Design review of a nanobody against the flagellar secretion chaperone FliS

The starting design is a nanobody (VHH) that lays its three CDR loops against a mostly helical face of FliS from Craterilacuibacter sinensis. All structures and outcomes here are computational predictions, and real binding may differ.

Target sequence: MQQAYGSSALQTEVEVASPHKLVLMLFDGALQAIRLAKVQMAQGKVAEKGQLIGKAVSIVDEGLRNSLDIAQGGELAVNLSGLYEYCTRRLLQANLDNDAAALDEVSALLDEVRSAWVEIGRKPNPAEAQMQATADAGI

Starting nanobody: QVQLVESGGGLVQAGGSLRLSCAASGISSLIVIMAWYRQDPGKQRALVARIDLIDNTDYDDSVKGRFTISRDNAKNTVHLQMNSLKPEDTAVYYCNALRAPKFKQYWGQGTQVTVSS

Co-folded model of the target and the binder:
Amino acid sequence: MQQAYGSSALQTEVEVASPHKLVLMLFDGALQAIRLAKVQMAQGKVAEKGQLIGKAVSIVDEGLRNSLDIAQGGELAVNLSGLYEYCTRRLLQANLDNDAAALDEVSALLDEVRSAWVEIGRKPNPAEAQMQATADAGI
Amino acid sequence: QVQLVESGGGLVQAGGSLRLSCAASGISSLIVIMAWYRQDPGKQRALVARIDLIDNTDYDDSVKGRFTISRDNAKNTVHLQMNSLKPEDTAVYYCNALRAPKFKQYWGQGTQVTVSS
């Protein structure tokens, strides 16, 4: 049989971390890069700061934003995509302006979304998880 | 278009050391996890060690304290320092990388490690 069906039907596929855990790693990676960039910025280490801000931008845009399913996620996915786009613009502006407050702003926004993502993974009941996602979207 | 190239395998006496290296090329996307797997004849590949974006590591119990996974800061390169090697460590070792956003896995061609008594 050809590999024509989804991963749930491929019982022998090598398993890595769950999709929920992998998204959490993206949040943690972005937050760490921003924290380290703030330290390098305060020390006047321009190249190191720029590399770390670039890493954070890549994680937010290529990782978090590009992983969104707009067709299935509806208004929530659209709103998160806009938030992530805002975050990348603020990070790039913070890099140009050496603006530590902008880094703190993005960290706070990403940590808020990260916290909601952690809560979804703690819900063992599918009905509970769907109710939480609906509440987070303000529906 | 993504390639993983392993190096550093070979023949070594029990108690010796090897350092495996894996360089990723052709990747324009974010790598979330890099890992080493081993494959014994007739068995499925098994995780040996992995490292994530913030250097959290995870090891198989049989190698804890003997093997160390690390990543070069400036490169998409992962290393496995293998100390106190035992004949049961003999296997083909594969480099694995997992990239965002689709979390697609990429594999190297493998490198043979042979530990003689």

The interface is largely hydrophobic. In CDR1, L30 rests on target I59, while V32 and I33 cover target M25. In CDR2, D52 also meets M25, L53 lies against target L26 and G29, and I54 reaches target D28 and Q32. CDR3 sets L98, A100 and F103 on the target's V16, L22, V23 and L26, with P101 against its N66 and S67. Binder Q105 and framework residues Y37 and W107 gather around V14 in a target loop. This design is the first reference, and any variant that outperforms the reference replaces it.

Trial 1. P101->G removes the CDR3 proline that touches target N66 and S67. The mutation is predicted to be deleterious. No reliable pose emerges, but exchanging a rigid ring for glycine may loosen the loop.

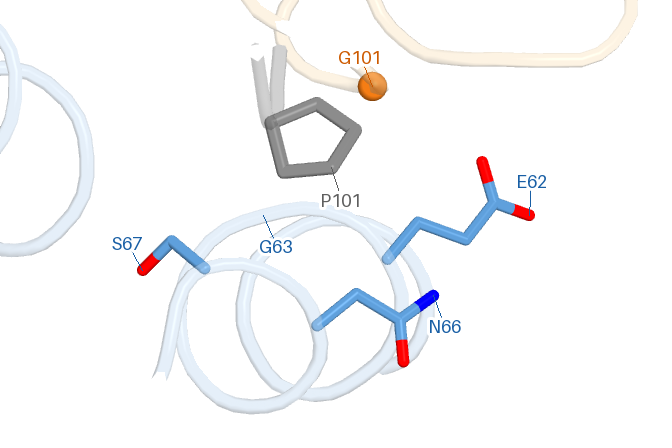
P101->G overlaid on the earlier pose near target N66 and S67, with the old side chain gray, the new residue orange and target residues blue. Each close-up shows one of several predicted models, with close polar atoms joined by dashes; the discussion ignores those that don't recur across predictions.

Trial 2. A100->G deletes the methyl group that CDR3 places on target L26. In silico, it underperforms the reference by a wide margin. The binder cannot be placed with confidence; lost hydrophobic contact and added flexibility are both plausible causes.

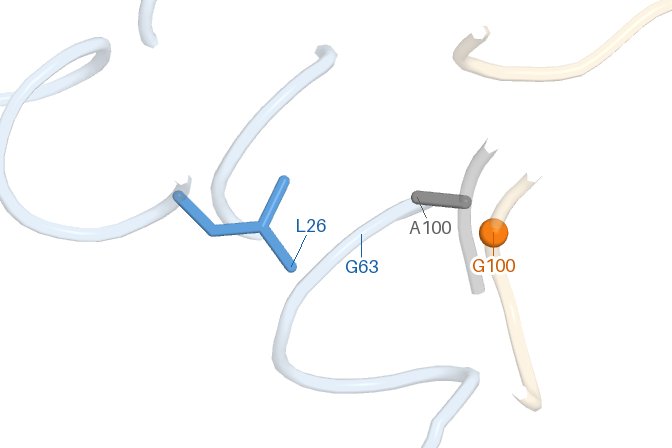
A100->G beside target L26 and G63.

Trial 3. L98->W enlarges the CDR3 side chain lying on target V16 and L22. The predicted effect is deleterious. With the pose uncertain, crowding by the bulky indole is only a possible explanation.

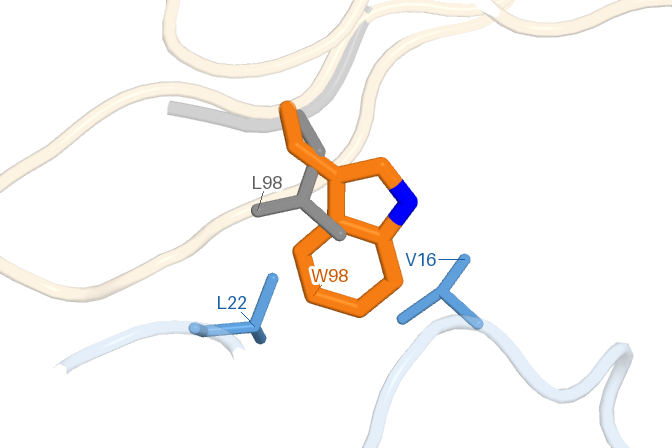
L98->W overlaid on the earlier pose, with target V16 and L22.

Trial 4. Q105->F replaces a CDR3 glutamine that hydrogen-bonds to the backbone of target V14 and touches V16. This variant underperforms in silico. Its placement is unresolved, though phenylalanine cannot supply that side-chain hydrogen bond, which probably matters.

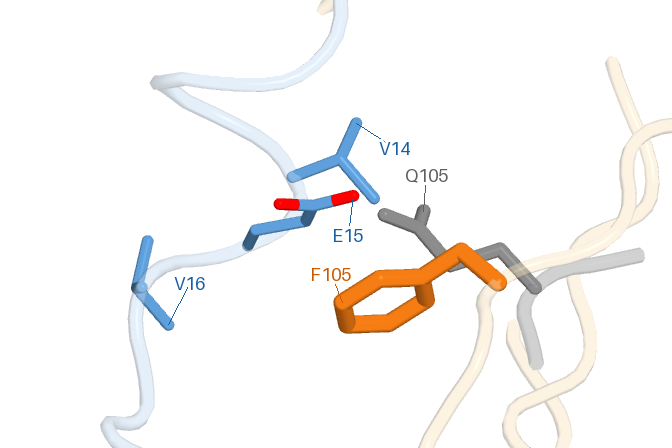
Q105->F next to target V14, E15 and V16.

Trial 5. S28->G/P101->G changes a CDR1 serine with no lasting target contact and again removes the proline on target N66 and S67. The pair is predicted to be deleterious. As with P101->G alone, there is no dependable pose, so the extra glycine offers no evident rescue.

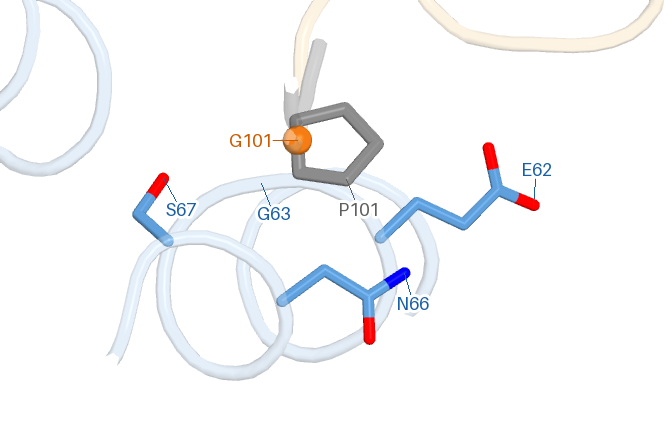
P101->G with target E62, G63, N66 and S67.

Trial 6. P101->I puts a branched hydrocarbon where the proline meets target N66 and S67. It underperforms the reference in silico. The pose is again uncertain, and it seems that hydrophobic bulk cannot stand in for proline's backbone constraint.

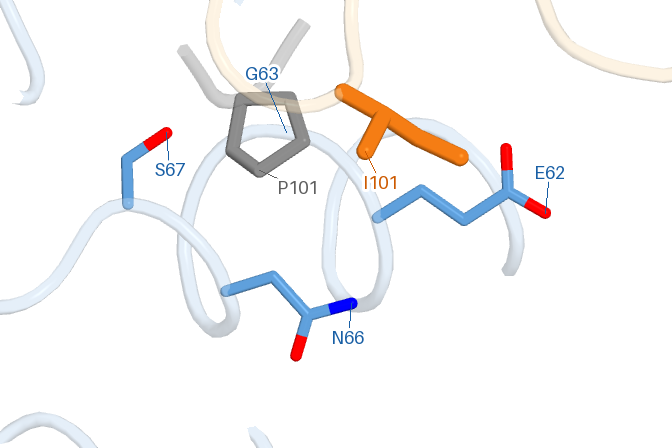
P101->I near target N66 and S67.

Trial 7. I54->R introduces a positive charge at the CDR2 position touching target D28 and Q32. This is predicted to be beneficial, and the variant becomes the reference. R54 keeps those contacts, adds target G29 and forms a salt bridge with D28, while binder L53 moves from target G29 to I59. An acidic neighbour probably suits arginine better than it suits a hydrocarbon.

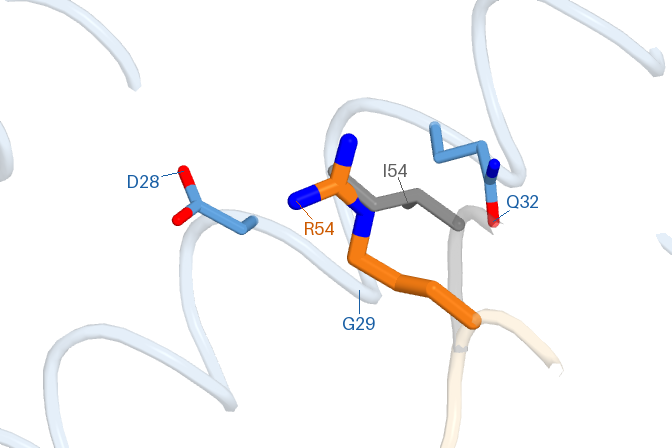
I54->R with target D28, G29 and Q32.

Trial 8. L53->I/L98->V alters two leucines. In the reference, CDR2 L53 touches target L26 and I59 and makes a backbone hydrogen bond to K55, while CDR3 L98 sits on target L22. The pair outperforms the reference in silico and is carried forward. I53 keeps K55 and I59 but leaves L26, V98 rests on target V16 instead of L22, and binder L30 loses contact with target E62. These contacts do not explain the gain, and neither mutation can be credited alone.

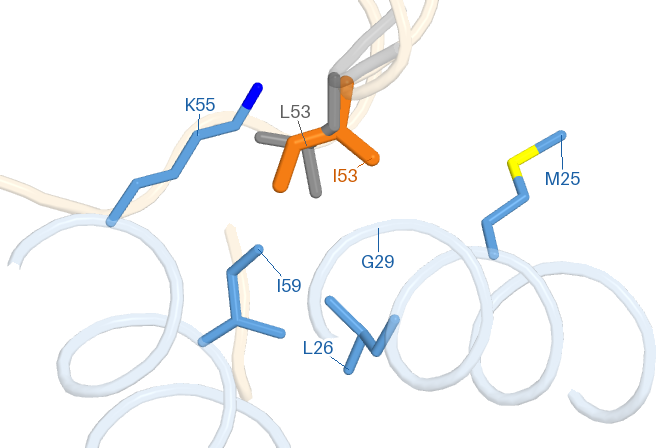
L53->I among target L26, K55 and I59.

Trial 9. I33->W/R54->Q enlarges the CDR1 residue now on target V16, L22 and M25, and neutralizes the arginine paired with target D28. Together they are predicted to be deleterious. W33 trades L22 for target A17, and Q54 touches target D28, G29 and Q32, with a hydrogen bond to the D28 backbone replacing the salt bridge. Target V16 also loses its contact with binder V98 and its backbone hydrogen bond with binder R50. The lost charge, the added bulk or both could be responsible.

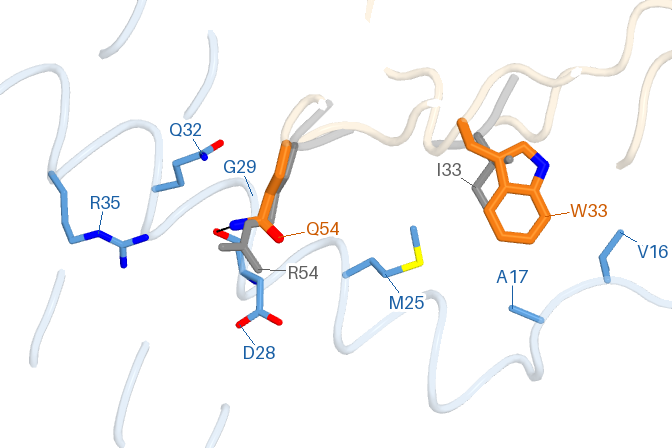
I33->W/R54->Q with target V16, A17, M25, D28 and Q32.

Trial 10. S29->R/I53->F changes a CDR1 serine that grazes target E62 and the CDR2 isoleucine at target K55 and I59. The variant underperforms heavily in silico. R29 still only skims E62. F53 spreads over target M25, L26, G29 and I59, and binder R54 gains a hydrogen bond to target Q32, but the backbone bond to K55 disappears. The ring may displace CDR2, although its effect is not separated from that of R29.

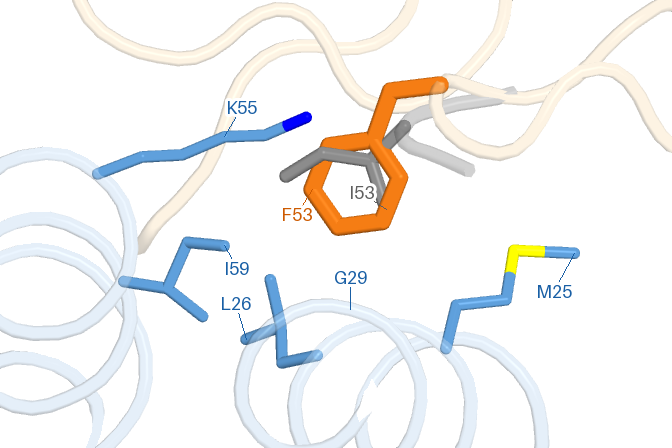
I53->F with target M25, L26, G29, K55 and I59.

Trial 11. I33->V shortens the CDR1 side chain on target V16, L22 and M25 by one carbon. The change is predicted to be deleterious. Valine retains V16 and M25 but misses L22, suggesting that isoleucine fills this hydrophobic space better.

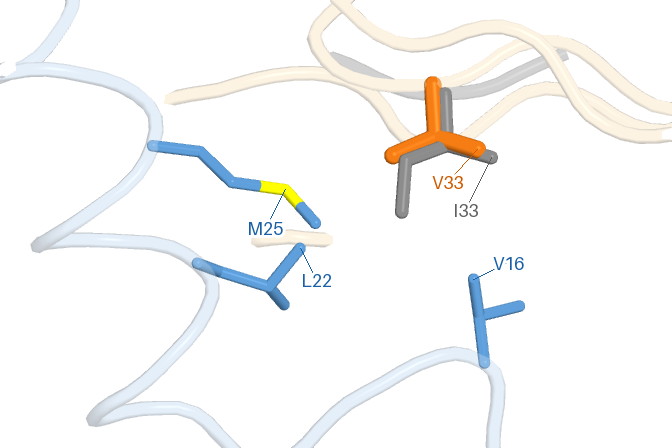
I33->V beside target V16, L22 and M25.

Trial 12. P101->Q/F103->A replaces both the CDR3 proline on target N66 and S67 and the aromatic ring on target L22, V23 and L26. In silico, the combination underperforms. The pose shifts, leaving Q101 just brushing S67 and A103 scarcely reaching target A17 and L22. Binder V32 and A100 pick up L22 and L26 respectively, but R50 loses its hydrogen bond to target V16 and R54 its salt bridge to target D28. F103 may be an anchor, though the proline change confounds that reading.

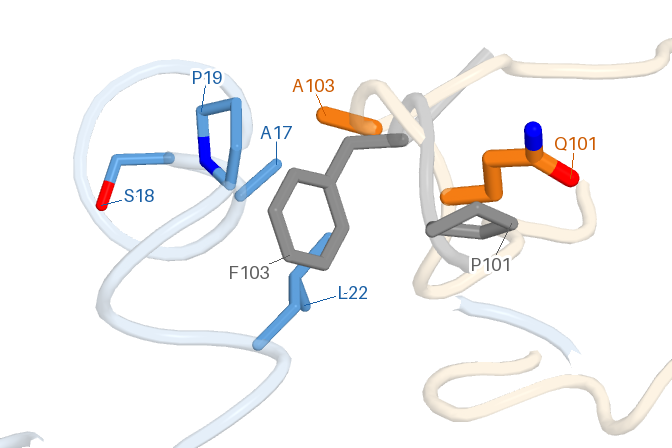
P101->Q/F103->A near target A17, S18, P19 and L22, with the old binder overlaid on the new pose.

Trial 13. P101->R brings a long, charged side chain to the site against target N66 and S67. It is predicted to be deleterious. R101 touches only N66. Since chemically diverse replacements all fall short, proline probably serves to shape CDR3.

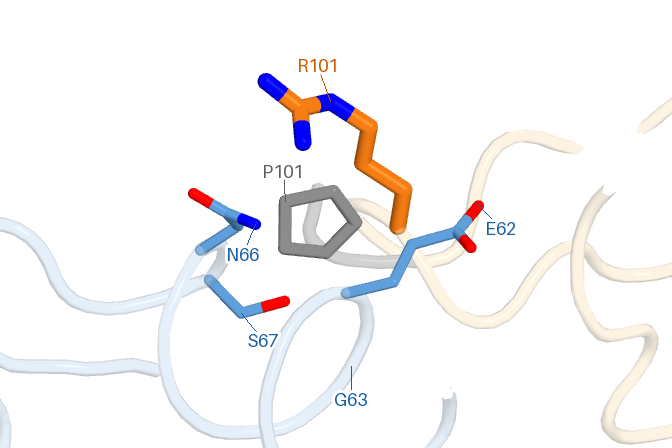
P101->R alongside target N66 and S67.

Trial 14. I33->M/R50->K swaps the isoleucine on target V16, L22 and M25 and the CDR2 arginine that hydrogen-bonds to the V16 backbone. The result underperforms the reference in silico. M33 keeps V16 and M25 but loses L22, and K50 makes no persistent target contact. Either loss could account for the outcome.

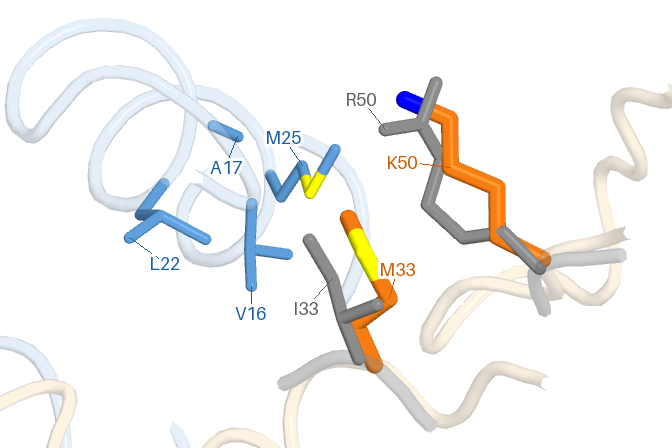
I33->M/R50->K with target V16, A17, L22 and M25.

Trial 15. A100->Y installs a large aromatic residue where the CDR3 alanine now only grazes target G63. The mutation is predicted to be strongly deleterious. Y100 contacts target L26, G63 and S67 and hydrogen-bonds to S67, while binder I53 and R54 gain target M25. However, binder R50 loses its bond to target V16, and P101 leaves target N66. Accommodating the rigid ring may strain the rest of the interface.

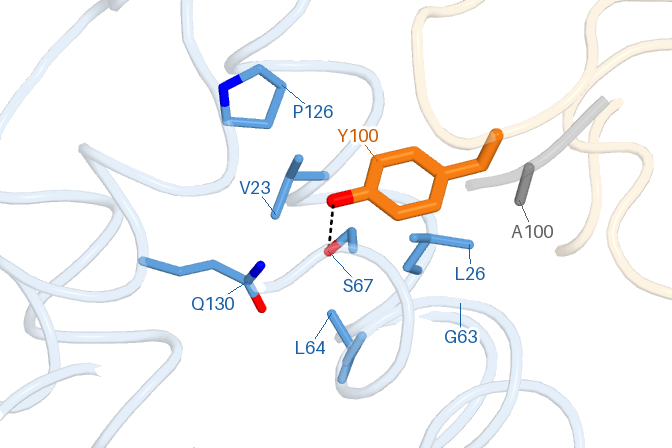
A100->Y among target L26, G63 and S67.

Trial 16. A100->M gives the same alanine, at the edge of target G63, a long, flexible replacement. It outperforms the reference in silico and takes its place. M100 lies against target L26, E62 and G63, and binder L30 and R54 gain target E62 and M25 respectively. Binder I33 releases target V16, and P101 leaves target N66 and S67. Methionine likely fills space that glycine and alanine leave open, while bending where tyrosine cannot.

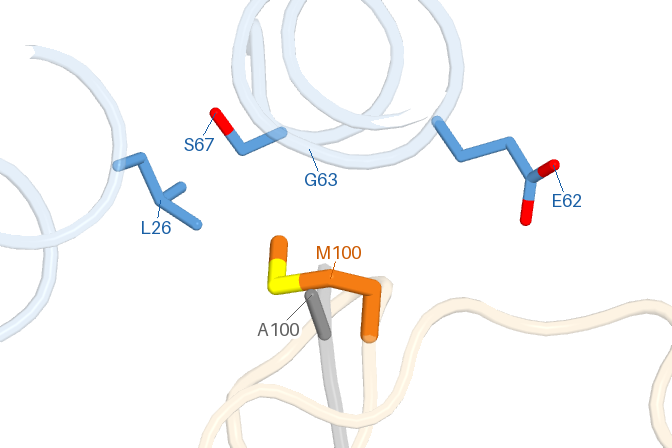
A100->M among target L26, E62 and G63.

Trial 17. L30->I moves the branch point of a CDR1 leucine that contacts target S58, I59 and E62 and makes a backbone hydrogen bond to E62. The predicted effect is severely deleterious. No trustworthy pose is available, but branching next to the backbone may disturb the fit of CDR1.

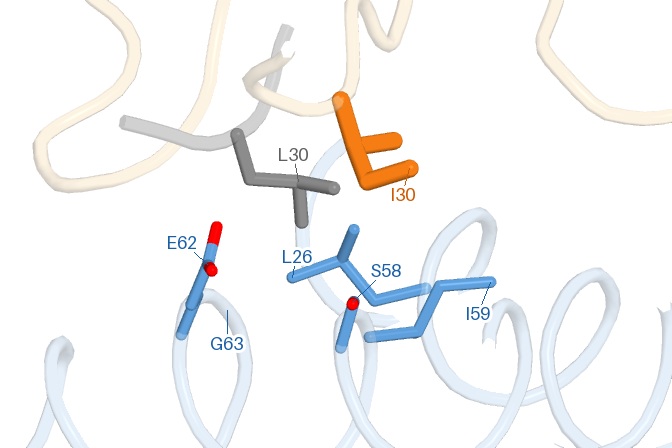
L30->I near target S58, I59 and E62.

The best design comes from trial 16 and carries L53->I/I54->R/L98->V/A100->M. It far outperforms the start in silico, and its interface is predicted with moderate confidence.

Final nanobody: QVQLVESGGGLVQAGGSLRLSCAASGISSLIVIMAWYRQDPGKQRALVARIDIRDNTDYDDSVKGRFTISRDNAKNTVHLQMNSLKPEDTAVYYCNAVRMPKFKQYWGQGTQVTVSS

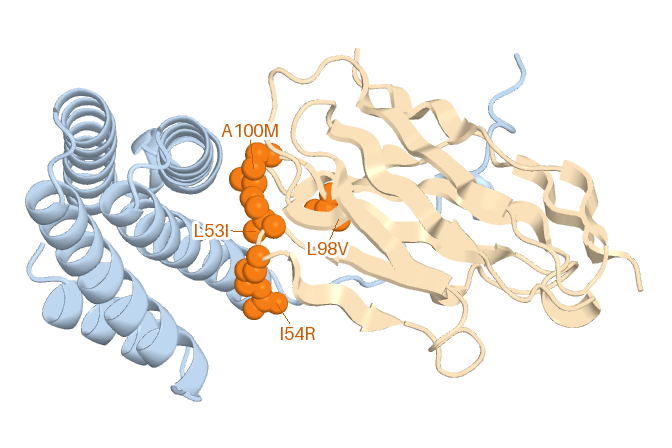
The final complex, with the target pale blue, the binder pale orange and side chains that differ from the start as orange spheres.

The predictions favor closely fitted hydrophobic side chains over target V16, L22, M25, L26 and I59. On the binder, that means leucine at 30, isoleucine at 33, flexible methionine at 100 and the jointly tested I53 and V98, with F103 retained. Around this core, they favor arginine at 54 beside target D28, and keeping Q105 and probably R50 as hydrogen-bond donors for the target loop's backbone. Binder Y37 and W107 also touch that loop but remain untested. Proline is preferred at 101, although its replacements all precede M100. The changes to avoid are glycine at 100 or 101, large aromatics at 98, 100 or 105 (and possibly 33 and 53), and even conservative swaps at 30 and 33. Extra contacts alone do not ensure better predicted binding, particularly when existing backbone hydrogen bonds are lost.